User: Which surface of the ImmA/IrrE family metallo-endopeptidase from Rhodococcus sp. SGAir0479 does this nanobody cover?

Target: MSVETVAQIRERARNDAWAVLDQYWDDGVFPVDPIKVAGAMGIKVYSASLESDCFGMIIGAPDGSADIYLDADQPLNRLRFTCAHEIGHYVDNTSKIDGTELAFVDRRSDAGRGTAPEVYANEFAGSLLMPADQISRELERNPSMTPMELAAKFEVSLDAMRYRLNLLKNG

Starting nanobody: QVQLQESGGGLVQAGGSLRLSCAASGNNFRKFDFGWYRQAPGKEREFVAGIRVRLTFYADSVKGRFTISRDNAKNTVYLQMNSLKPEDTAVYYCAARNNRRGEEYWGQGTQVTVSS

Predicted starting complex, target first:
Amino acid sequence: MSVETVAQIRERARNDAWAVLDQYWDDGVFPVDPIKVAGAMGIKVYSASLESDCFGMIIGAPDGSADIYLDADQPLNRLRFTCAHEIGHYVDNTSKIDGTELAFVDRRSDAGRGTAPEVYANEFAGSLLMPADQISRELERNPSMTPMELAAKFEVSLDAMRYRLNLLKNG
Amino acid sequence: QVQLQESGGGLVQAGGSLRLSCAASGNNFRKFDFGWYRQAPGKEREFVAGIRVRLTFYADSVKGRFTISRDNAKNTVYLQMNSLKPEDTAVYYCAARNNRRGEEYWGQGTQVTVSS
């Protein structure tokens, strides 16, 4: 059993997000709708008033079925990112041999923690919602697009798009 | 439209191995999730194994003994069955699902019989 570096975790997450888009989303359709992606994967998505410290959660079964619960009291762009994040937890859970059910609860107090599953799920969500090749195409069409205009077009927060653009510029 | 054809079933002694194949014809093989199910006489059809993207899933009763895989170049899904037991005796069915389009297809099944 090998331990992945942060860079390896992020690369795996990016490759997995591409594979999910390739199977479950249409080429050229933009922006990506993570709720429809989840549905295509057989994952049921529910919106509800969760506990005050909970962004979302995912519970899965050994047959590959799963339910995502999203806190309804968050802005739509955050809700979309939370959904993509939970799909990331689902995809990351590939090495379970013993039939253990998938269960993650994403709490506001834990936001930004650097655990391996959270590093994966955040990178996965960013890659799913803000694919690098689509950003490049938009900037080729209009090189003067601002981060705010890109964020609006991709239906993500300005902070999420700024973070994504810095990642793509540096590497 | 997808058509599924299972093969590789037969009679095998307990402890033996078989590899089932599910050949898919039609368009968009890469857009489908696949699974194997089985039905023993007098019992309900039960989930055996599934594959979605790169993720594999197994029923507890077969975990560690069975391996599902897919070959996109050959449009084929496999079930490698090792350490077979008499209770694995059943008709095995391949299924393909595209949830986005509401499509589900089944093969006609292949018999696996494990003798003691």

Expert: It covers the target's helix from D16 to Y24 and the loop after it, a patch at A40 and M41, the region around D63 and G64, and a helical face bearing Y90, V91 and T94. Numbering is sequential along each chain and follows no antibody scheme. All structures and binding changes here are computational predictions, not observations.

User: What do the nanobody mutations D33M and R54Y do?

Expert: D33 in CDR1 hydrogen-bonds to target Q23 and Y24 and rests against Y24, while R54 in CDR2 forms a salt bridge with target D16. The variant is a far poorer predicted binder than the start. It has no reliable pose, so lost polar pairing is only a plausible cause, and neither mutation can be singled out.

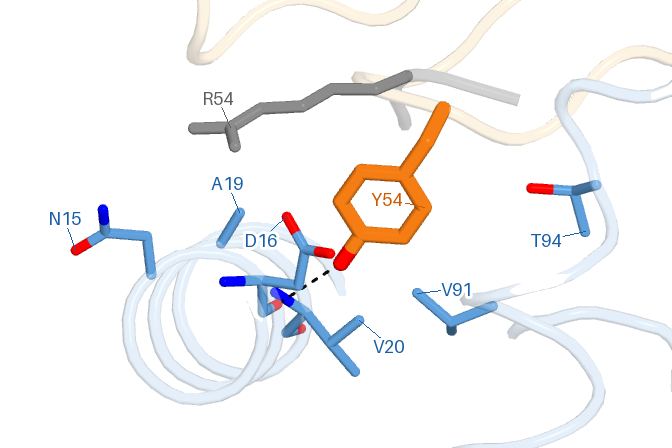
R54Y, with the old side chain gray, the new one orange, and target residues including D16, A19 and V91 blue. These views use one predicted model apiece and draw its polar contacts as dashes; the description keeps to bonds found in a majority of the models.

User: What about R52G with Y58S?

Expert: In CDR2, R52 hydrogen-bonds to target Y90 and the backbones of M41 and G64, and Y58 grazes target P62. The modelled interaction gets weaker. S58 still grazes P62, but G52 only brushes target Q23 and Y24, suggesting that the missing long hydrogen-bond donor is the main cost.

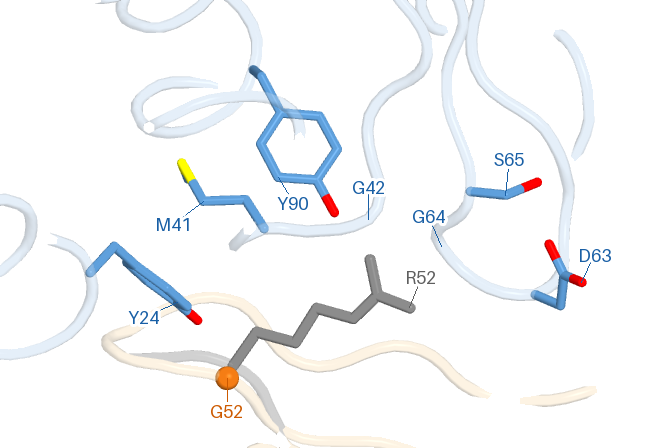
R52G near target M41, G64 and Y90.

User: And K31A alone?

Expert: K31 in CDR1 hydrogen-bonds to the target backbone at D22 and W25 and lies against Q23. This mutation is predicted to be damaging. Alanine hardly reaches Q23 and has no amine to offer the carbonyls near the helix end, which probably explains the loss.

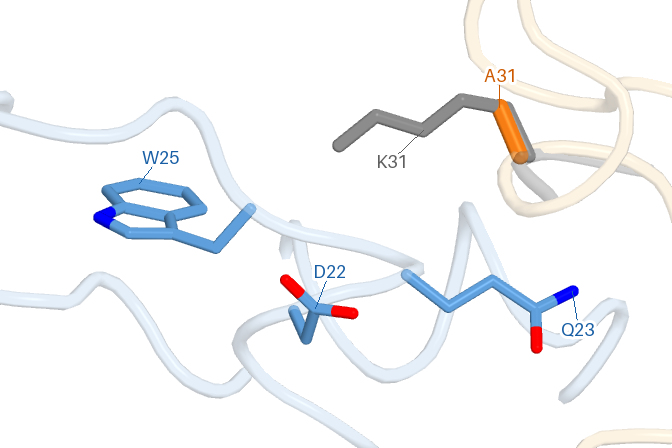
K31A beside target D22, Q23 and W25.

User: How does K31Y with F57V fare?

Expert: This replaces the same lysine along with F57 in CDR2, which lies on target D63 and G64. The modelled interaction gets much weaker, and no dependable pose emerges. Losing either the amine or the broad ring could contribute.

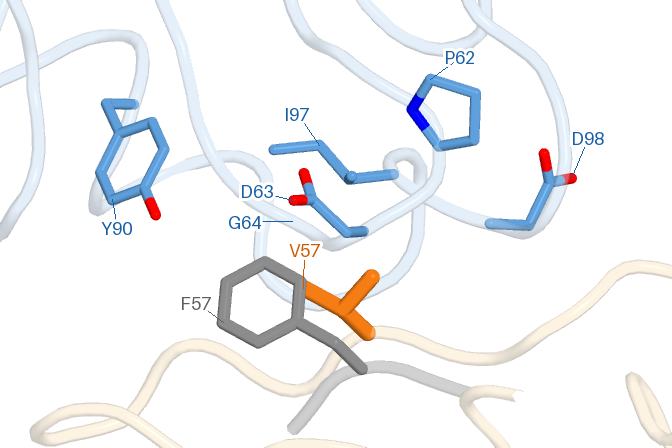
F57V near target D63, G64 and Y90.

User: What happens with R52F and F57R?

Expert: Both original residues lean on target G64, and R52 also supplies hydrogen bonds. Swapping them is predicted to be highly damaging. The variant cannot be placed with confidence, but the donor and the ring seem not to be interchangeable.

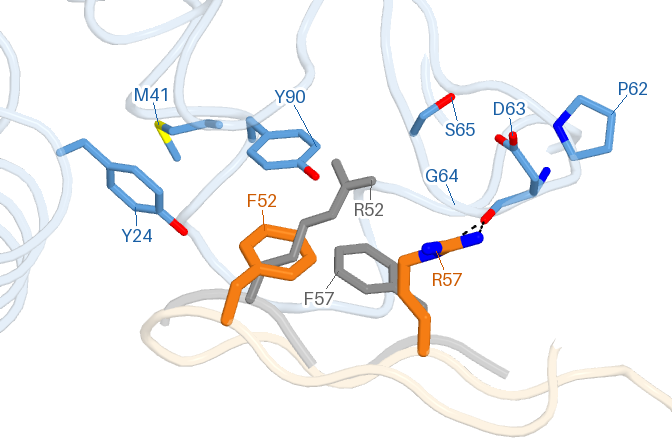
R52F and F57R among target M41, D63, G64 and Y90.

User: And R30S with R52K?

Expert: R30 in CDR1 makes a salt bridge with target D22 and hydrogen-bonds to its backbone, while R52 links target M41, G64 and Y90. This variant is a better predicted binder and becomes the current lead, carrying both mutations forward.

S30 merely brushes target Q23. K52 keeps the bond to M41 and the packing against G64, but gives up the other hydrogen bonds. Elsewhere, binder V53 gains packing against target Q23, and binder F57 against target Y90. A closer CDR2 fit may outweigh the lost bonds, though neither mutation can take sole credit.

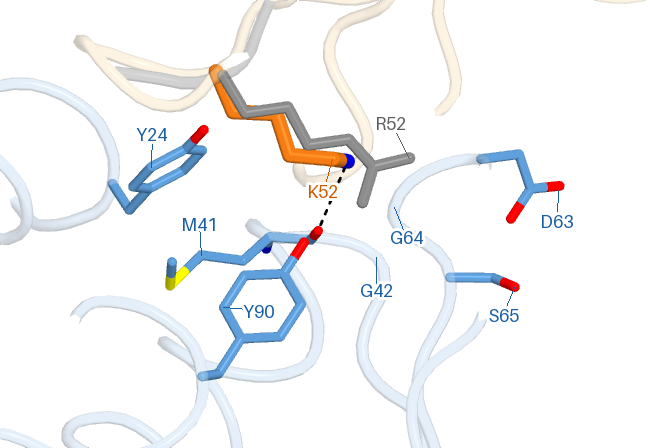
R52K near target M41, G64 and Y90.

User: What does F57R alone do to that lead?

Expert: F57 now contacts target D63, G64, Y90 and T94. With arginine there, the modelled interaction gets much weaker. R57 stays against D63 and G64 and adds a hydrogen bond to the D63 backbone, but leaves Y90 and T94. Binder F47 and K52 also lose their packing against target D63 and G64, respectively. The new bond apparently cannot replace a ring spanning loop and helix.

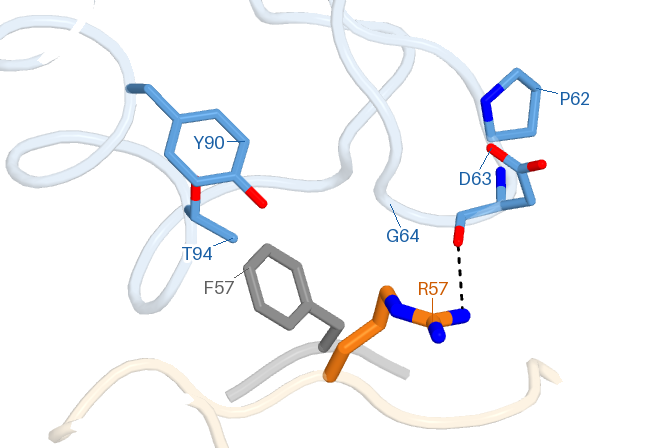
F57R among target D63, G64, Y90 and T94.

User: What about D33G?

Expert: D33 still hydrogen-bonds to target Q23 and Y24. Removing its side chain is predicted to be severely damaging, and leaves no trustworthy pose. As a lone mutation, it suggests that those bonds anchor the interface, although glycine could also loosen CDR1.

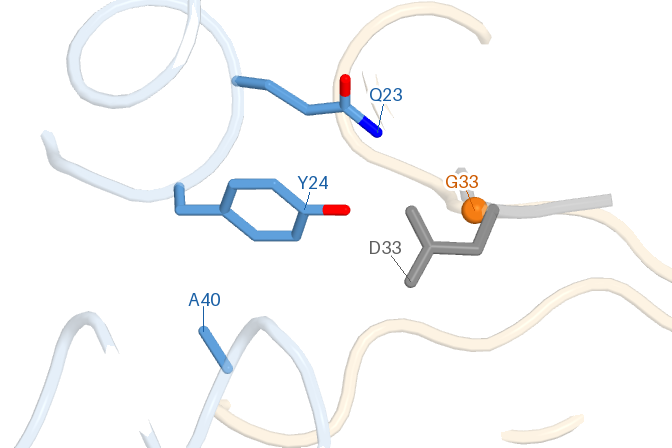
D33G beside target Q23, Y24 and A40.

User: And D33Y with Y58D?

Expert: D33 holds that same target pair, whereas Y58 only skims target P62. The result is a far poorer predicted binder with no reliable placement. Tyrosine can hydrogen-bond, but may be too bulky to copy aspartate's geometry; the share due to Y58D is unknown.

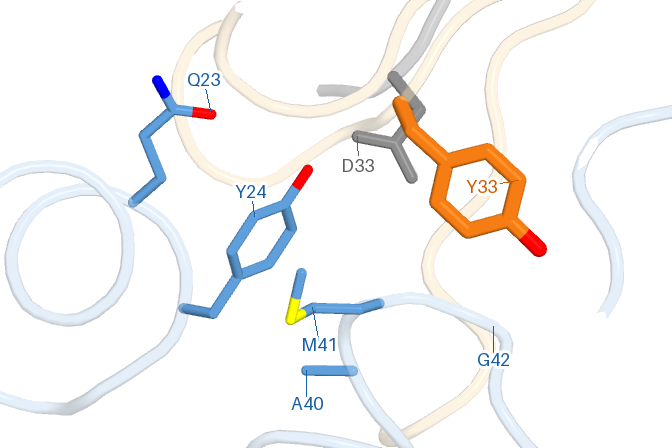
D33Y near target Q23, Y24 and M41.

User: How does D33A compare with the current lead?

Expert: It removes the carboxylate that engages target Q23 and Y24. The modelled interaction again gets much weaker, without a dependable pose. Alanine is neither bulky nor unusually flexible, so the missing carboxylate is the simplest explanation for every replacement here.

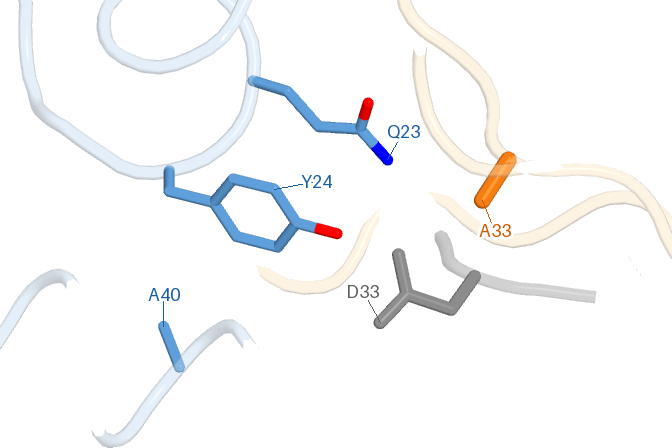
D33A beside target Q23, Y24 and A40.

User: What does F32H do?

Expert: F32 in CDR1 hydrogen-bonds to target Q23 through its own backbone. The mutation is predicted to be tolerated, with about no change, and is not carried forward. H32 keeps that bond, as might be expected of a main-chain contact.

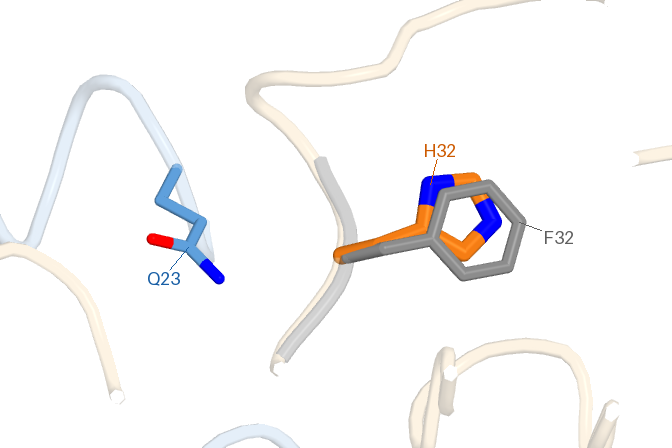
F32H beside target Q23.

User: And V53F?

Expert: V53 in CDR2 sits against target A19, Q23 and Y24, and its backbone hydrogen-bonds to Q23. The mutation is predicted to be advantageous and joins the current lead.

F53 keeps the backbone bond and the packing with A19 and Y24, and also reaches target V20 and V91. The larger ring probably fills a hydrophobic space between the two helices. Binder K52 trades packing against target G64 for hydrogen bonds to its backbone and to Y90, while binder R54 comes near target R12, a possible source of repulsion.

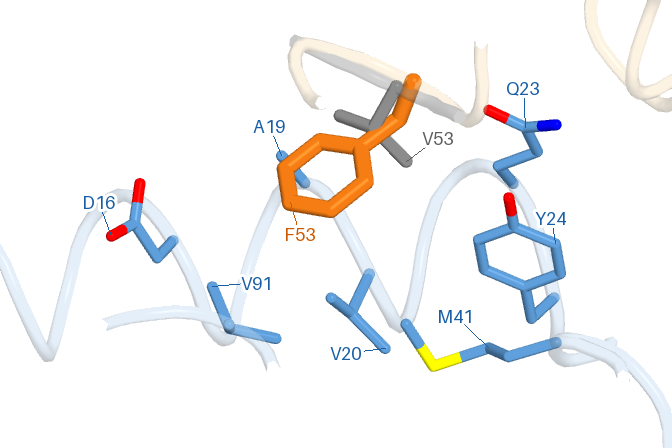
V53F among target A19, V20, Y24 and V91.

User: What about F57H with Y58H?

Expert: In the current lead, F57 rests on target D63, G64 and T94, and Y58 grazes target P62. This variant is a poorer predicted binder. H58 grazes P62 too, but H57 keeps only D63 and G64, and binder K52 loses its bond to target Y90. The smaller, more polar ring at 57 is the likelier cause, though it is not isolated.

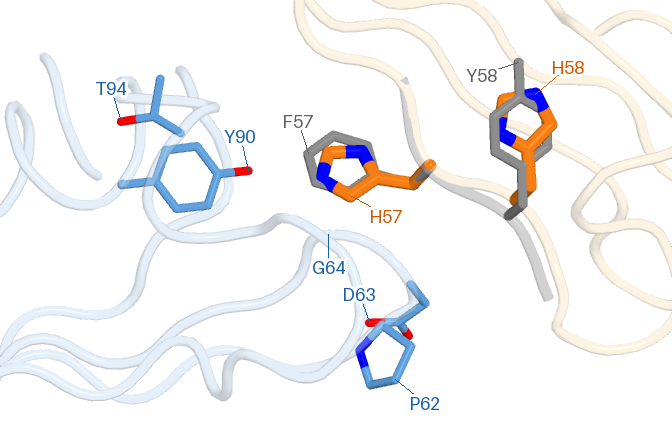
F57H and Y58H near target P62, D63, G64 and T94.

User: How do F32G and R100G fare together?

Expert: F32 has its backbone bond to target Q23, and R100 in CDR3 lies against target W25 and forms a salt bridge with D26. The modelled interaction gets much weaker. G32 scarcely meets Q23, which the backbone of binder K31 now engages, and G100 only skims target G39 and A40. Binder N99 loses its hold on A40, although binder K52 gains packing against target Y90. Lost contacts and floppier loops may both contribute.

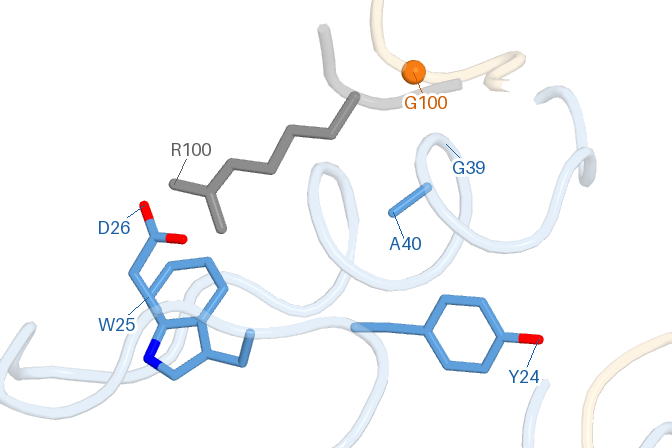
R100G near target W25, D26, G39 and A40.

User: And F32G with F53R?

Expert: Both phenylalanines bond to target Q23 through their backbones, and F53 nestles among target A19, V20, Y24 and V91. The pair is predicted to be very damaging, and yields no credible pose. A charge probably suits that hydrophobic site badly, but F32G could also be responsible.

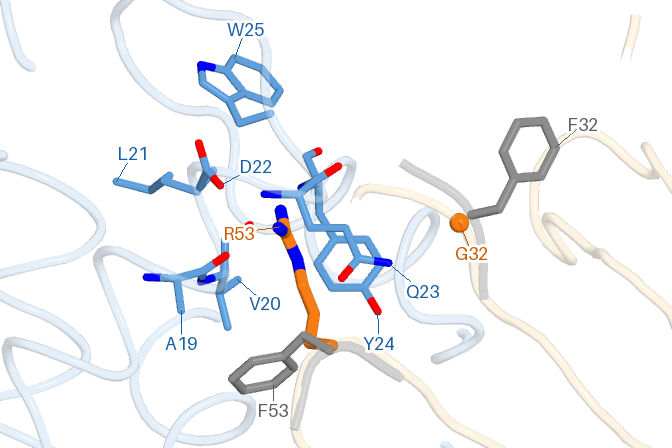
F53R and F32G, laid onto the earlier design's pose, near target A19, V20, Q23 and Y24.

User: Which design comes out best, and what does this target want?

Expert: The best carries R30S, R52K and V53F. It is a far better predicted binder than the start, with an interface modelled at moderate confidence.

Final nanobody: QVQLQESGGGLVQAGGSLRLSCAASGNNFSKFDFGWYRQAPGKEREFVAGIKFRLTFYADSVKGRFTISRDNAKNTVYLQMNSLKPEDTAVYYCAARNNRRGEEYWGQGTQVTVSS

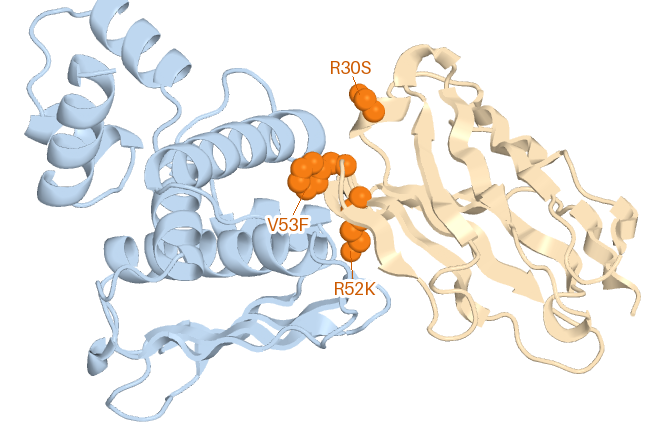
The final complex, with the target pale blue, the binder pale orange, and side chains that differ from the start as orange spheres.

The predictions favor a polar grip on the end of the target's helix around Q23 and Y24, supplied by aspartate at binder position 33 and lysine at 31. Position 32 contributes through its backbone and accepts phenylalanine or histidine, while the salt bridge from 30 appears dispensable.

In CDR2, they favor phenylalanine at 53 between the target's helices, phenylalanine at 57 across target D63, G64 and T94, and a long donor such as lysine at 52. Binder R54 and R100 pair with target D16 and D26, and binder F47, L55 and N99 add packing, though none of these is tested alone.

The modelled results argue against replacing binder D33, trimming K31 or putting arginine at 57. Less certainly, because the mutations come in pairs, they also disfavor smaller residues at 57, a charge at 53, and glycine at 32, 52 or 100.